# Mutations of a nanobody designed against a MerR family protein

The starting design was a 126-residue nanobody (VHH) that could not be placed with confidence anywhere on its target, a MerR regulatory family protein from Bacillota. The target sequence used here may represent a single domain of that protein. All structures and effects described below were computed, and none was measured in the laboratory.

Target sequence: MYTIGQVARFLGVSRDTLKFYEEKGLVKPVQDKENGYRRYSLFDIDDVLTVNFYREIDVEIKQIQKLKNHGNLEEIESLLDKQEKK

Starting nanobody sequence: EVQLVESGGGLVQPGGSLRLSCAASGFRFFLYGMSWVRQAPGKGLEWIGRIGLVGFTDYNPSLKSLVTISRDNSKNTLYLQMNSLRAEDTATYYCARHKGFFARVSPNNIGGLDYWGQGTTVTVSS

Co-folded model of the target and the binder:
């Protein structure tokens, strides 16, 4: 398990970015009941990396949220096809 | 159509090493996490490990010292390196694609895998 500070340093992102992803429901680290610290698992780190990857290829946050809630990755392939036509 | 084709299986002596390949086609490989799963004769499915989009790996703890998963996105290929093979590693080895962005796959949950290859058989015998 990793702290938010460790994740921020490892991935080169701000703590505010990580908190933003949590607020948007894109990553859900466990909070320590006694001290409130966020604890990131390897799956949580992979989720952050995946969100970062999609943002780098110009997928908007709303579209990433839709994938998390309702979709499979085939929907992102269709979205990329539409973007390429523009 | 999505296709996953495993290769590289065969007969190997105990203590030997083997690298399996999984050729992917019909989808944008670089967008998907991938897993290796095996099934020994007469046994259930056993998840070996996974690799994410950017190469982050996670392994079944019981196999962690024996296996390494890698991918080459330029060749649309997933790899499984196995070392120090034992007779109990005799199995059919499958590659499988992760269903979605947040599909969790672990030793106790492989329901997040949507497409599977037909498998390649590894026999470890003297």
């Amino acid at each position: 398990m990793y702290t938010i500070g460790q994740v921020a340093r490892f991935l080169g992102v701000s703590r505010d970015t990580l908190k933003f992803y949590e607020e948007k429901g894109l990553v859900k680290p466990v909070q320590d009941k006694e001290n409130g610290y966020r604890r990131y698992s390897l799956f949580d780190i992979d989720d952050v990396l995946t969100v970062n990857f999609y943002r780098e290829i110009d997928v908007e946050i709303k579209q990433i949220q839709k994938l998390k809630n309702h979709g499979n990755l085939e929907e992102i392939e269709s979205l990329l096809d539409k973007q390429e036509k523009k | 159509e999505v296709q996953l084709v495993e290769s590289g299986g065969g007969l190997v002596q105990p203590g030997g090493s083997l690298r399996l390949s999984c050729a992917a086609s019909g989808f944008r490989f670089f967008l998907y996490g991938m897993s290796w799963v095996r099934q020994a004769p007469g046994k259930g499915l056993e998840w070996i490990g996974r690799i994410g989009l950017v190469g982050f790996t996670d392994y079944n703890p019981s196999l962690k010292s024996l296996v390494t998963i890698s991918r080459d996105n330029s060749k649309n290929t997933l790899y499984l390196q196995m070392n120090s093979l034992r007779a109990e590693d005799t199995a059919t080895y499958y590659c499988a694609r992760h269903k979605g962005f947040f599909a969790r796959v672990s030793p106790n949950n492989i329901g997040g895998l949507d497409y599977w290859g037909q498998g390649t058989t590894v026999t470890v015998s003297s």

Residues were numbered sequentially along each chain, without an antibody numbering scheme, and CDR1, CDR2 and CDR3 denote the nanobody's three recognition loops. Each design was made from, and compared with, the best one so far, called the current lead.

1. Lysine in place of Arg28, in CDR1, left predicted affinity about the same. The mutation kept a long, positively charged side chain while exchanging a guanidinium group for an amine. Neither version of the nanobody settled into a reliable position, so no contacts could be assigned, and the starting design remained the current lead.

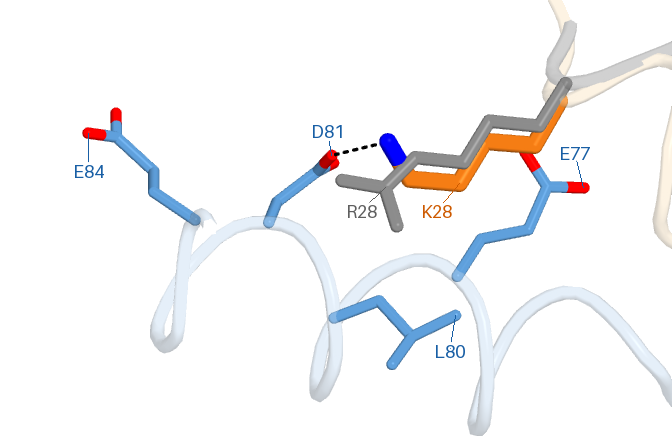
Lysine (orange) in place of Arg28 (gray), with target residues Glu77, Leu80, Asp81 and Glu84 in blue. Dashes in these pictures mark polar contacts in a single prediction; the text follows the consensus of the predictions, so the two can differ.

2. With arginine in place of Val54, in CDR2, predicted affinity was essentially unchanged. Replacing a small hydrophobic residue with a long, charged one was a substantial chemical change, yet the placement on the target was uncertain both before and after. Valine was retained.

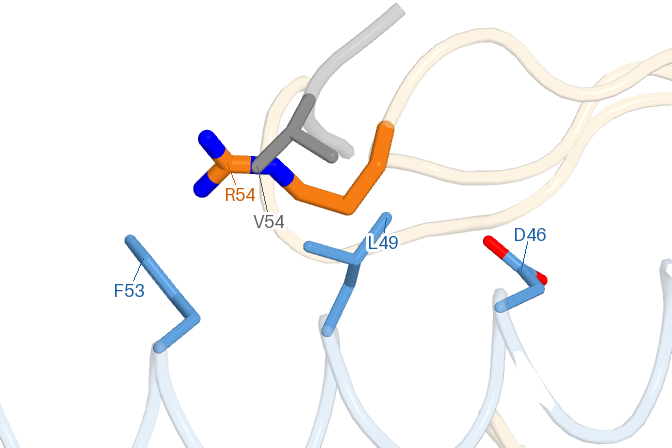
Arginine in place of Val54, with target residues Asp46, Leu49 and Phe53.

3. Glycine in place of Phe56, also in CDR2, made no appreciable difference to predicted affinity and was not kept. It removed an aromatic ring and allowed the backbone more freedom. Because neither design had a well-defined binding mode, the comparison said little about the value of that ring in a formed interface.

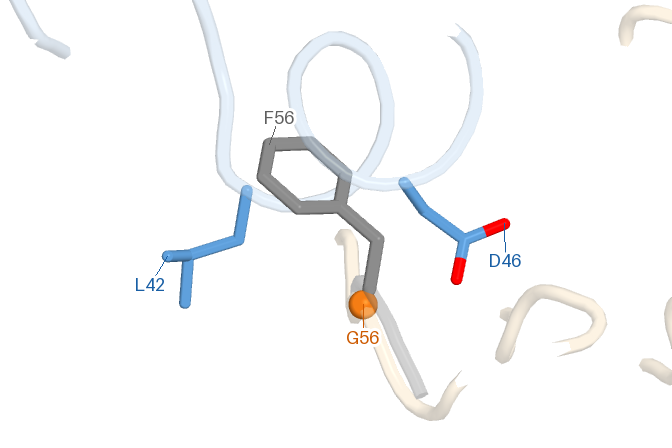
Glycine in place of Phe56, with the earlier nanobody superposed on the new pose and target residues Leu42 and Asp46 drawn.

4. Tyrosine in place of His98 and lysine in place of Arg104, both in CDR3, together gave higher predicted affinity, and this design became the current lead. The nanobody now took up a defined position on the target. Tyr98 only grazed the target's Leu73, however, and Lys104 had no consistent partner, so direct contacts did not explain the gain. An effect on the shape of CDR3 was possible, but neither mutation could be credited separately.

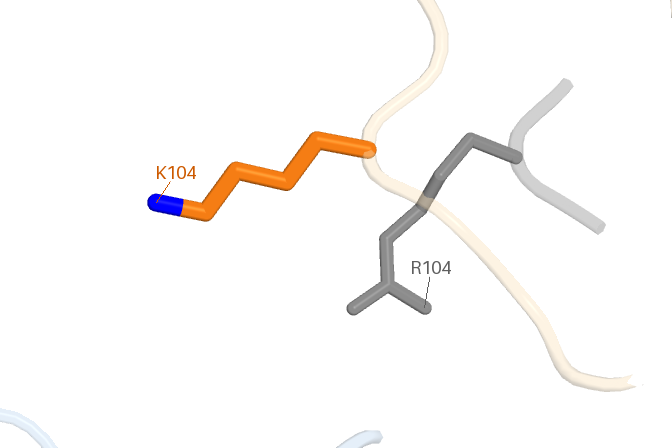
Lysine in place of Arg104, with the earlier nanobody superposed on the new pose and no target residue near enough to draw.

5. Tryptophan in place of Leu31, in CDR1, lowered predicted affinity. The leucine had rested against the target's Phe53 and Leu80, whereas the tryptophan design could no longer be placed reliably. Since both side chains are hydrophobic, the likely difficulty was the size and shape of the indole ring. The current lead kept its leucine.

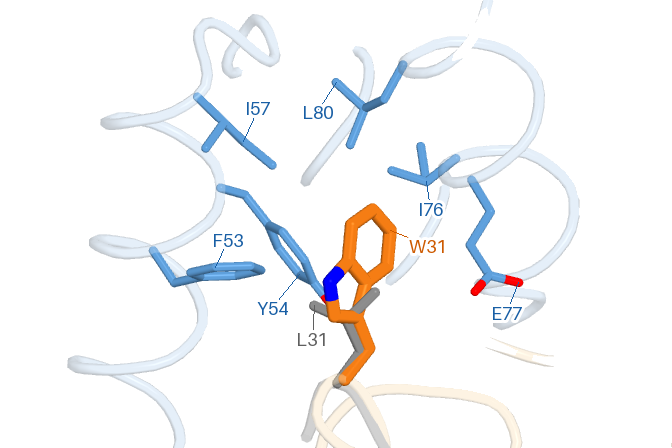
Tryptophan in place of Leu31, with target residues including Phe53, Tyr54, Ile57 and Leu80.

6. A design with arginine in place of Tyr115, in CDR3, had much the same predicted affinity as the current lead. A glancing contact between the tyrosine and the target's Glu74 became a salt bridge, while the nanobody's Phe101 lost contact with the target's Val51. These changes may have offset each other, or the charge pair may have been worth little, as is common at protein surfaces. The mutation was set aside.

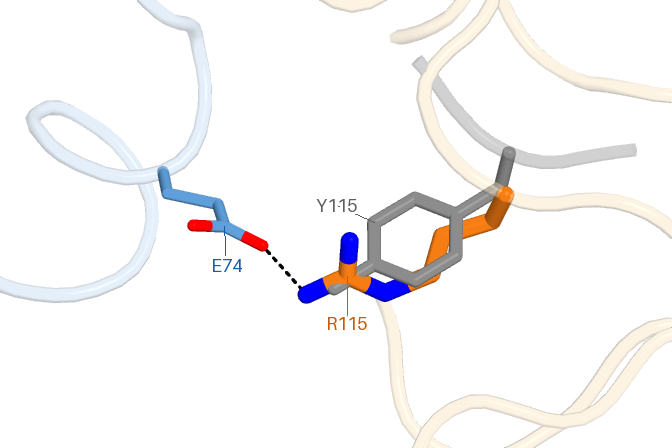
Arginine in place of Tyr115, beside the target's Glu74.

7. Arginine in place of Val54, now tested alongside Tyr98 and Lys104, again left predicted affinity about level. Valine had touched the target's Leu49; arginine lay against both Asp46 and Leu49 and formed a hydrogen bond to the Leu49 backbone. Elsewhere, the nanobody's Phe56 and Phe101 parted from the target's Ile45 and Val51, respectively. The local gains appeared to be balanced by lost hydrophobic packing, and the current lead stood.

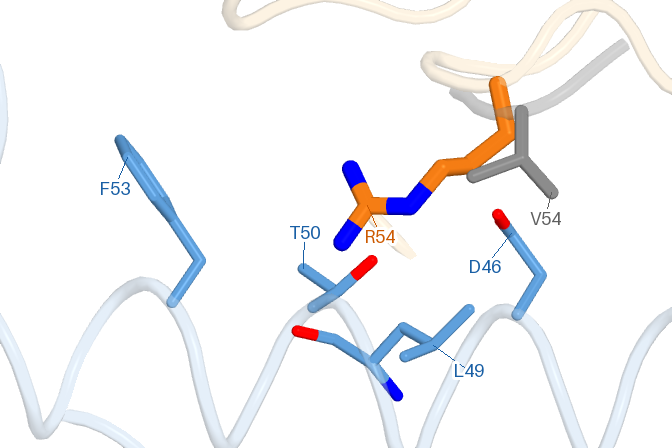
Arginine in place of Val54, with target residues Asp46, Leu49, Thr50 and Phe53.

8. With isoleucine in place of Asp58, in CDR2, predicted affinity was higher. The aspartate had contacted only the target's Phe43, while isoleucine packed against Leu42 as well. A nonpolar side chain probably suited this hydrophobic patch better than a carboxylate, particularly with the target's acidic Asp46 nearby. The nanobody's Arg50 also gained a salt bridge to Asp46, and its Val54 and Val105 reached the target's Phe53 and Phe43, respectively, although its Arg28 lost a salt bridge to Glu77. This design became the current lead.

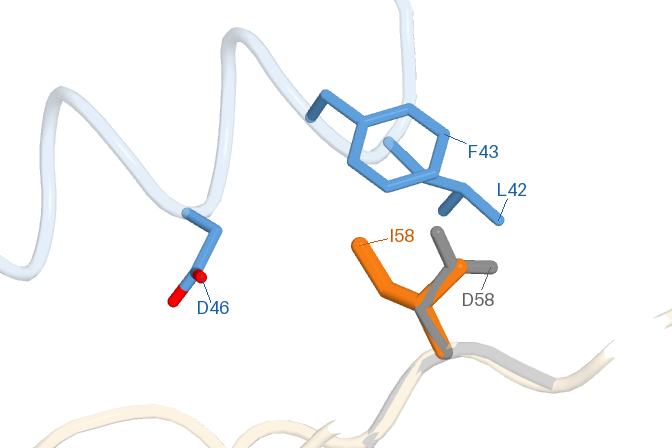
Isoleucine in place of Asp58, with the earlier nanobody superposed on the new pose and target residues Leu42, Phe43 and Asp46 drawn.

9. Proline in place of the nanobody's Leu53, in CDR2, raised predicted affinity and was carried forward. Leucine had packed against the target's Thr50, Phe53 and Tyr54; proline kept Thr50 and Phe53 but no longer reached Tyr54. The contacts alone therefore did not account for the result. Proline restricts backbone rotation, and it may have held the loop in a shape that fitted this target helix.

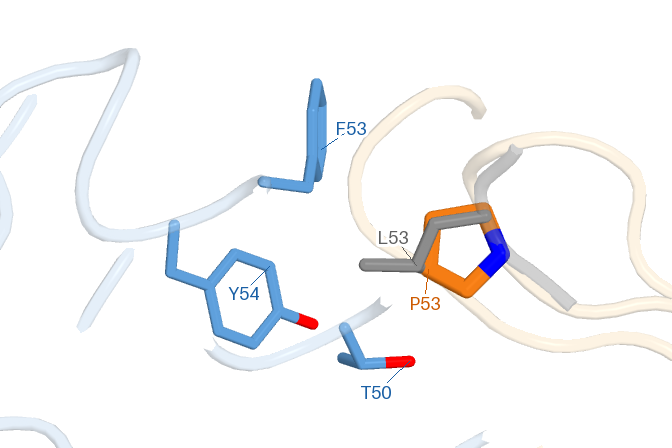
Proline in place of Leu53, with target residues Thr50, Phe53 and Tyr54.

10. Glycine in place of Lys99, in CDR3, had little effect on predicted affinity and was not adopted. Packing against the target's Gly71 disappeared, as did contact between the nanobody's Arg28 and the target's Leu80. The hydrogen bond between the backbones of residue 99 and the target's Leu73 survived, which suggested that any contribution from this position came mostly from the main chain.

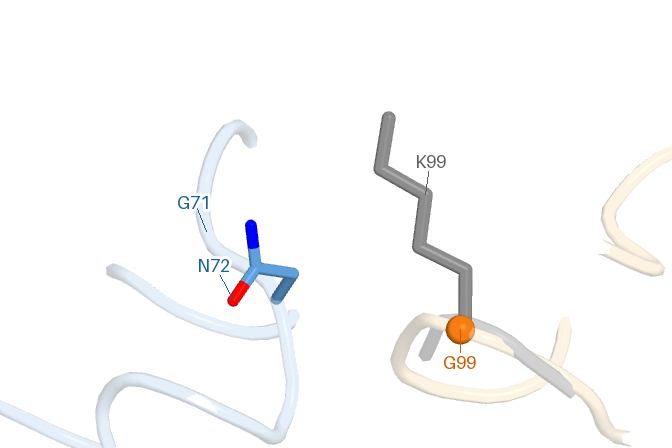
Glycine in place of Lys99, with target residues Gly71 and Asn72.

11. Combining isoleucine in place of Val54, in CDR2, with leucine in place of Phe102, in CDR3, produced no clear change in predicted affinity. Isoleucine kept the valine's contact with the target's Phe53 and added Leu49. Leucine gave up the phenylalanine's packing against the target's Lys68 and merely brushed Asp46 and Asp47. In addition, the nanobody's Tyr32 gained a hydrogen bond to the target's Glu74 backbone, and its Pro53 lost contact with Thr50. A gain at one site could have masked a loss at the other, and neither mutation was kept.

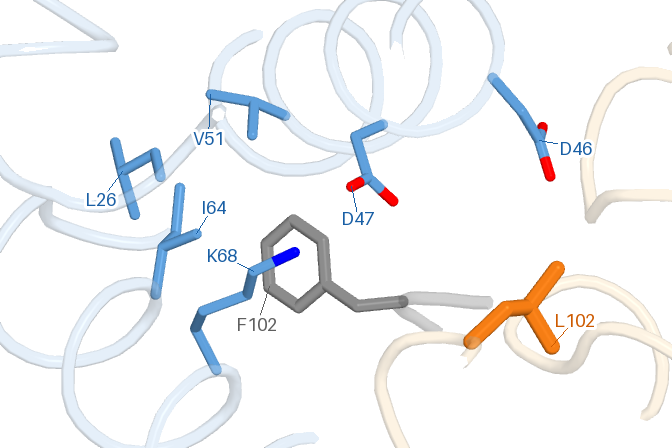
Leucine in place of Phe102, with target residues including Asp46, Asp47 and Lys68.

12. Asparagine in place of Tyr32, in CDR1, resulted in lower predicted affinity. Tyrosine had lain against the target's Leu73 and Glu77 and formed a hydrogen bond to Glu77, whereas asparagine kept only the Leu73 contact. The salt bridge from the nanobody's Arg97 to the target's Glu74 was also lost. Although asparagine can donate hydrogen bonds, it was probably too short to reach the glutamate, and the current lead retained tyrosine.

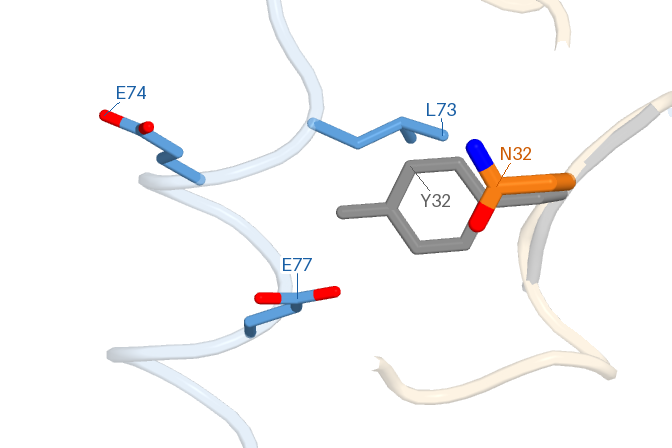
Asparagine in place of Tyr32, with target residues Leu73, Glu74 and Glu77.

13. For the design with histidine in place of Arg28 and phenylalanine in place of Ile58, predicted affinity was lower. Arginine had formed salt bridges with the target's Asp81 and Glu84 and touched Leu80. The shorter, largely neutral histidine replaced these with a hydrogen bond to Asp81, while preserving the contacts with Glu77. Phenylalanine kept the target's Leu42 and Phe43 and added Asp46, but the nanobody's Pro53 separated from the target's Thr50, and its Phe56 from Ile45 and Leu49. Lost charge pairing, crowding in CDR2 or both could have been responsible, and the pair was discarded.

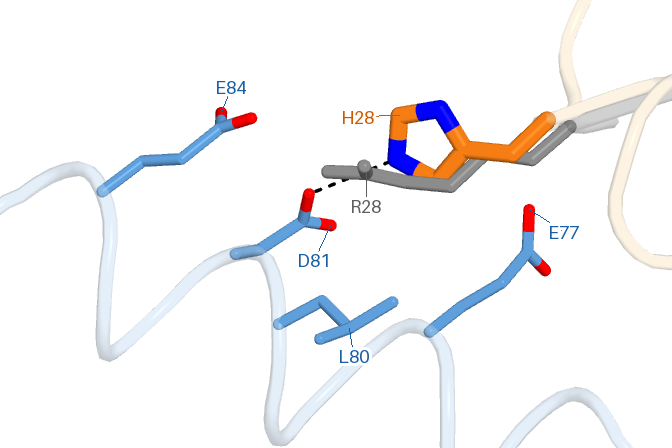
Histidine in place of Arg28, with target residues Glu77, Leu80, Asp81 and Glu84.

14. Phenylalanine in place of Tyr32 lowered predicted affinity and was not retained. The ring still packed against the target's Leu73 and Glu77, but without a hydroxyl it made no hydrogen bond to Glu77. Asparagine had lost the same bond, so both results pointed to a need for a donor held far enough out to meet that carboxylate.

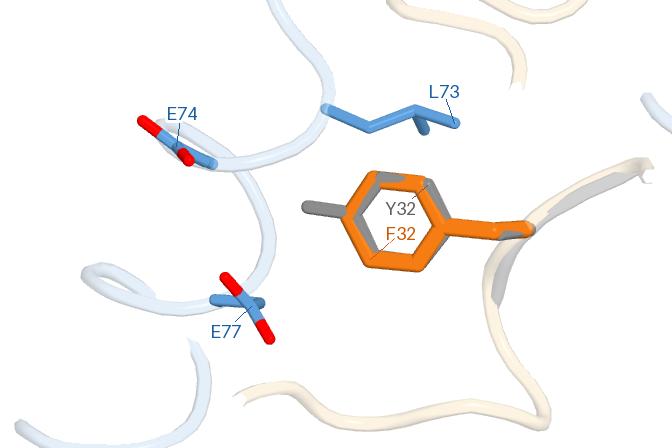
Phenylalanine in place of Tyr32, with target residues Leu73, Glu74 and Glu77.

15. When tryptophan in place of Leu31 was tested with Ile58 and Pro53 present, predicted affinity was far lower. Leucine had by now come to sit against the target's Tyr54, Glu77 and Leu80, with a hydrogen bond from its backbone to Tyr54. Tryptophan preserved most of this but exchanged Glu77 for Ile57, and the nanobody's Arg28 and Pro53 lost contact with the target's Leu80 and Thr50, respectively. As in design 5, the larger ring seemed to disturb the surrounding fit, and leucine stayed.

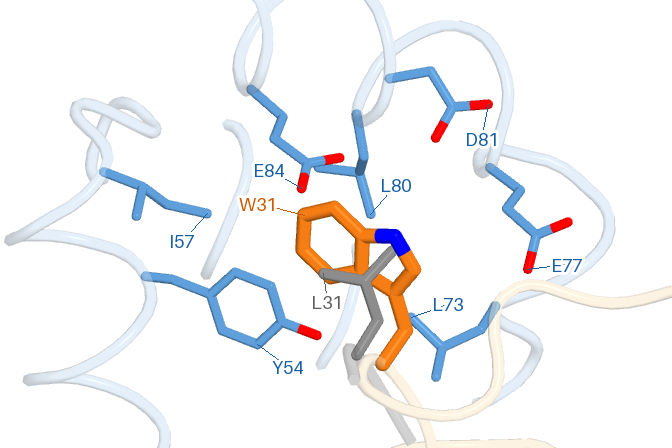
Tryptophan in place of Leu31, with target residues including Tyr54, Ile57, Glu77 and Leu80.

16. Histidine in place of Gly52, in CDR2, left predicted affinity roughly where it was. Glycine had scarcely reached the target's Asp46, whereas histidine packed against Asp46, Leu49 and Thr50 and formed hydrogen bonds to the backbone and side chain of Thr50. The nanobody's Tyr32 also bonded to the target's Glu74 backbone and its Ile58 reached Asp46, while its Pro53 lost Thr50. The cost of burying polar groups may have cancelled the value of the added contacts. The current lead was unchanged.

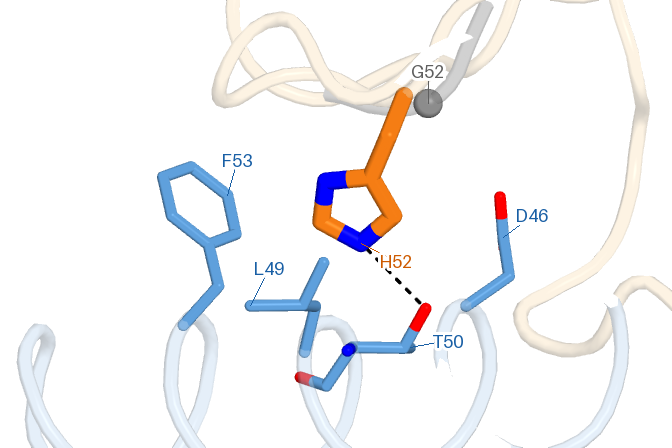
Histidine in place of Gly52, with target residues Asp46, Leu49, Thr50 and Phe53.

17. Asparagine in place of Pro53, together with serine in place of Ile58, gave far lower predicted affinity. Proline's packing against the target's Thr50 and Phe53 gave way to a hydrogen bond with Thr50, and serine kept the target's Phe43 but lost Leu42. Both mutations put polar groups where nonpolar ones had fitted, which plausibly explained the large drop, although their shares could not be separated. Neither was carried forward.

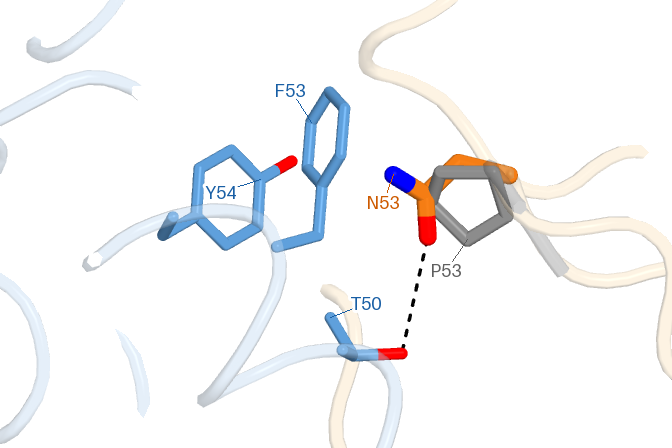
Asparagine in place of Pro53, with target residues Thr50, Phe53 and Tyr54.

18. With serine in place of Arg50, in CDR2, predicted affinity was higher, and this design became the current lead. Arginine had contacted the target's Phe43 and formed a salt bridge with Asp46, while serine made no persistent contact. However, the nanobody's framework residue Trp47 now packed against Phe43, its Phe102 met Asp46, and its Tyr32 bonded to the target's Glu74 backbone. Its Arg28 and Phe101 lost contact with the target's Leu80 and Tyr54, respectively. Removing the long side chain may have let the aromatic residues approach more closely, outweighing the lost salt bridge.

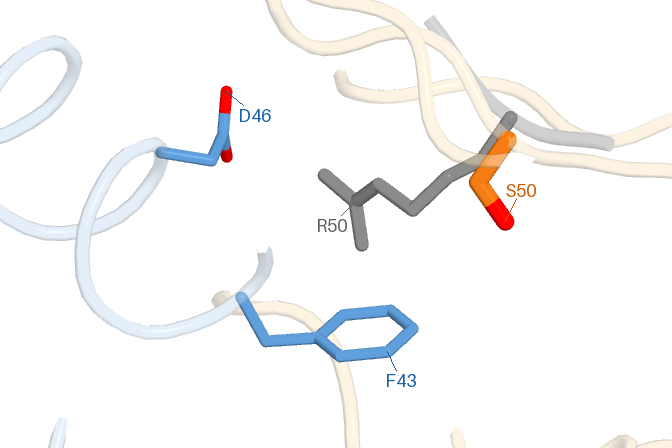
Serine in place of Arg50, with target residues Phe43 and Asp46.

Design 18 was the best overall, with a confidently modelled interface and far higher predicted affinity than the starting nanobody. It carried serine in place of Arg50, proline in place of Leu53, isoleucine in place of Asp58, tyrosine in place of His98 and lysine in place of Arg104.

Final nanobody sequence: EVQLVESGGGLVQPGGSLRLSCAASGFRFFLYGMSWVRQAPGKGLEWIGSIGPVGFTIYNPSLKSLVTISRDNSKNTLYLQMNSLRAEDTATYYCARYKGFFAKVSPNNIGGLDYWGQGTTVTVSS

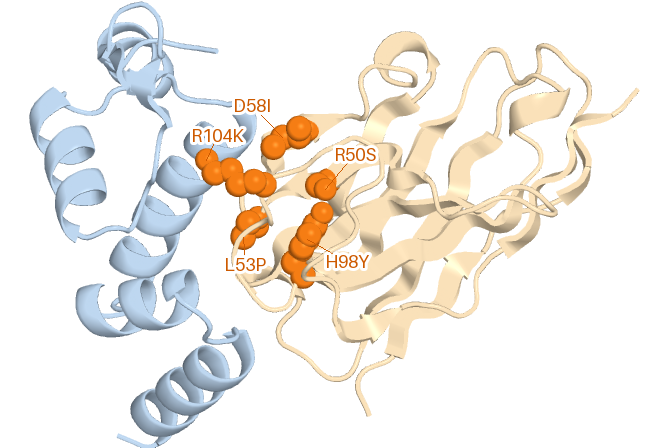
The whole final complex, with the target in pale blue, the nanobody in pale orange and the side chains that differ from the start as orange spheres.

The predictions favored a binder that covered the target's helical surface from Leu42 to Phe53 with nonpolar side chains. In CDR2 this meant isoleucine at position 58 and proline at 53, with Val54 and Phe56 packed alongside, and a small residue at 50 that appeared to leave room for Trp47. From CDR3, Phe101 lay among the target's Asp47, Thr50, Val51, Ile64, Leu67 and Lys68, although no mutation tested its importance. In the final model, the nanobody's Lys104 paired with the target's Asp44 and bonded to the backbone of the target's Lys28.

Along the more acidic target helix from Leu73 to Glu84, the predictions favored a moderately sized hydrophobic residue, leucine, at nanobody position 31 and a tyrosine at 32 whose hydroxyl could reach Glu77. The nanobody's Arg28 and Arg97 supplied complementary charge, though neither was tested alone in a defined pose. Added contacts at nanobody positions 52, 54 and 115 brought no clear predicted benefit. The changes that the predictions weighed against were tryptophan at 31, loss of the hydroxyl at 32, histidine at 28 combined with phenylalanine at 58, and polar side chains at 53 and 58 together.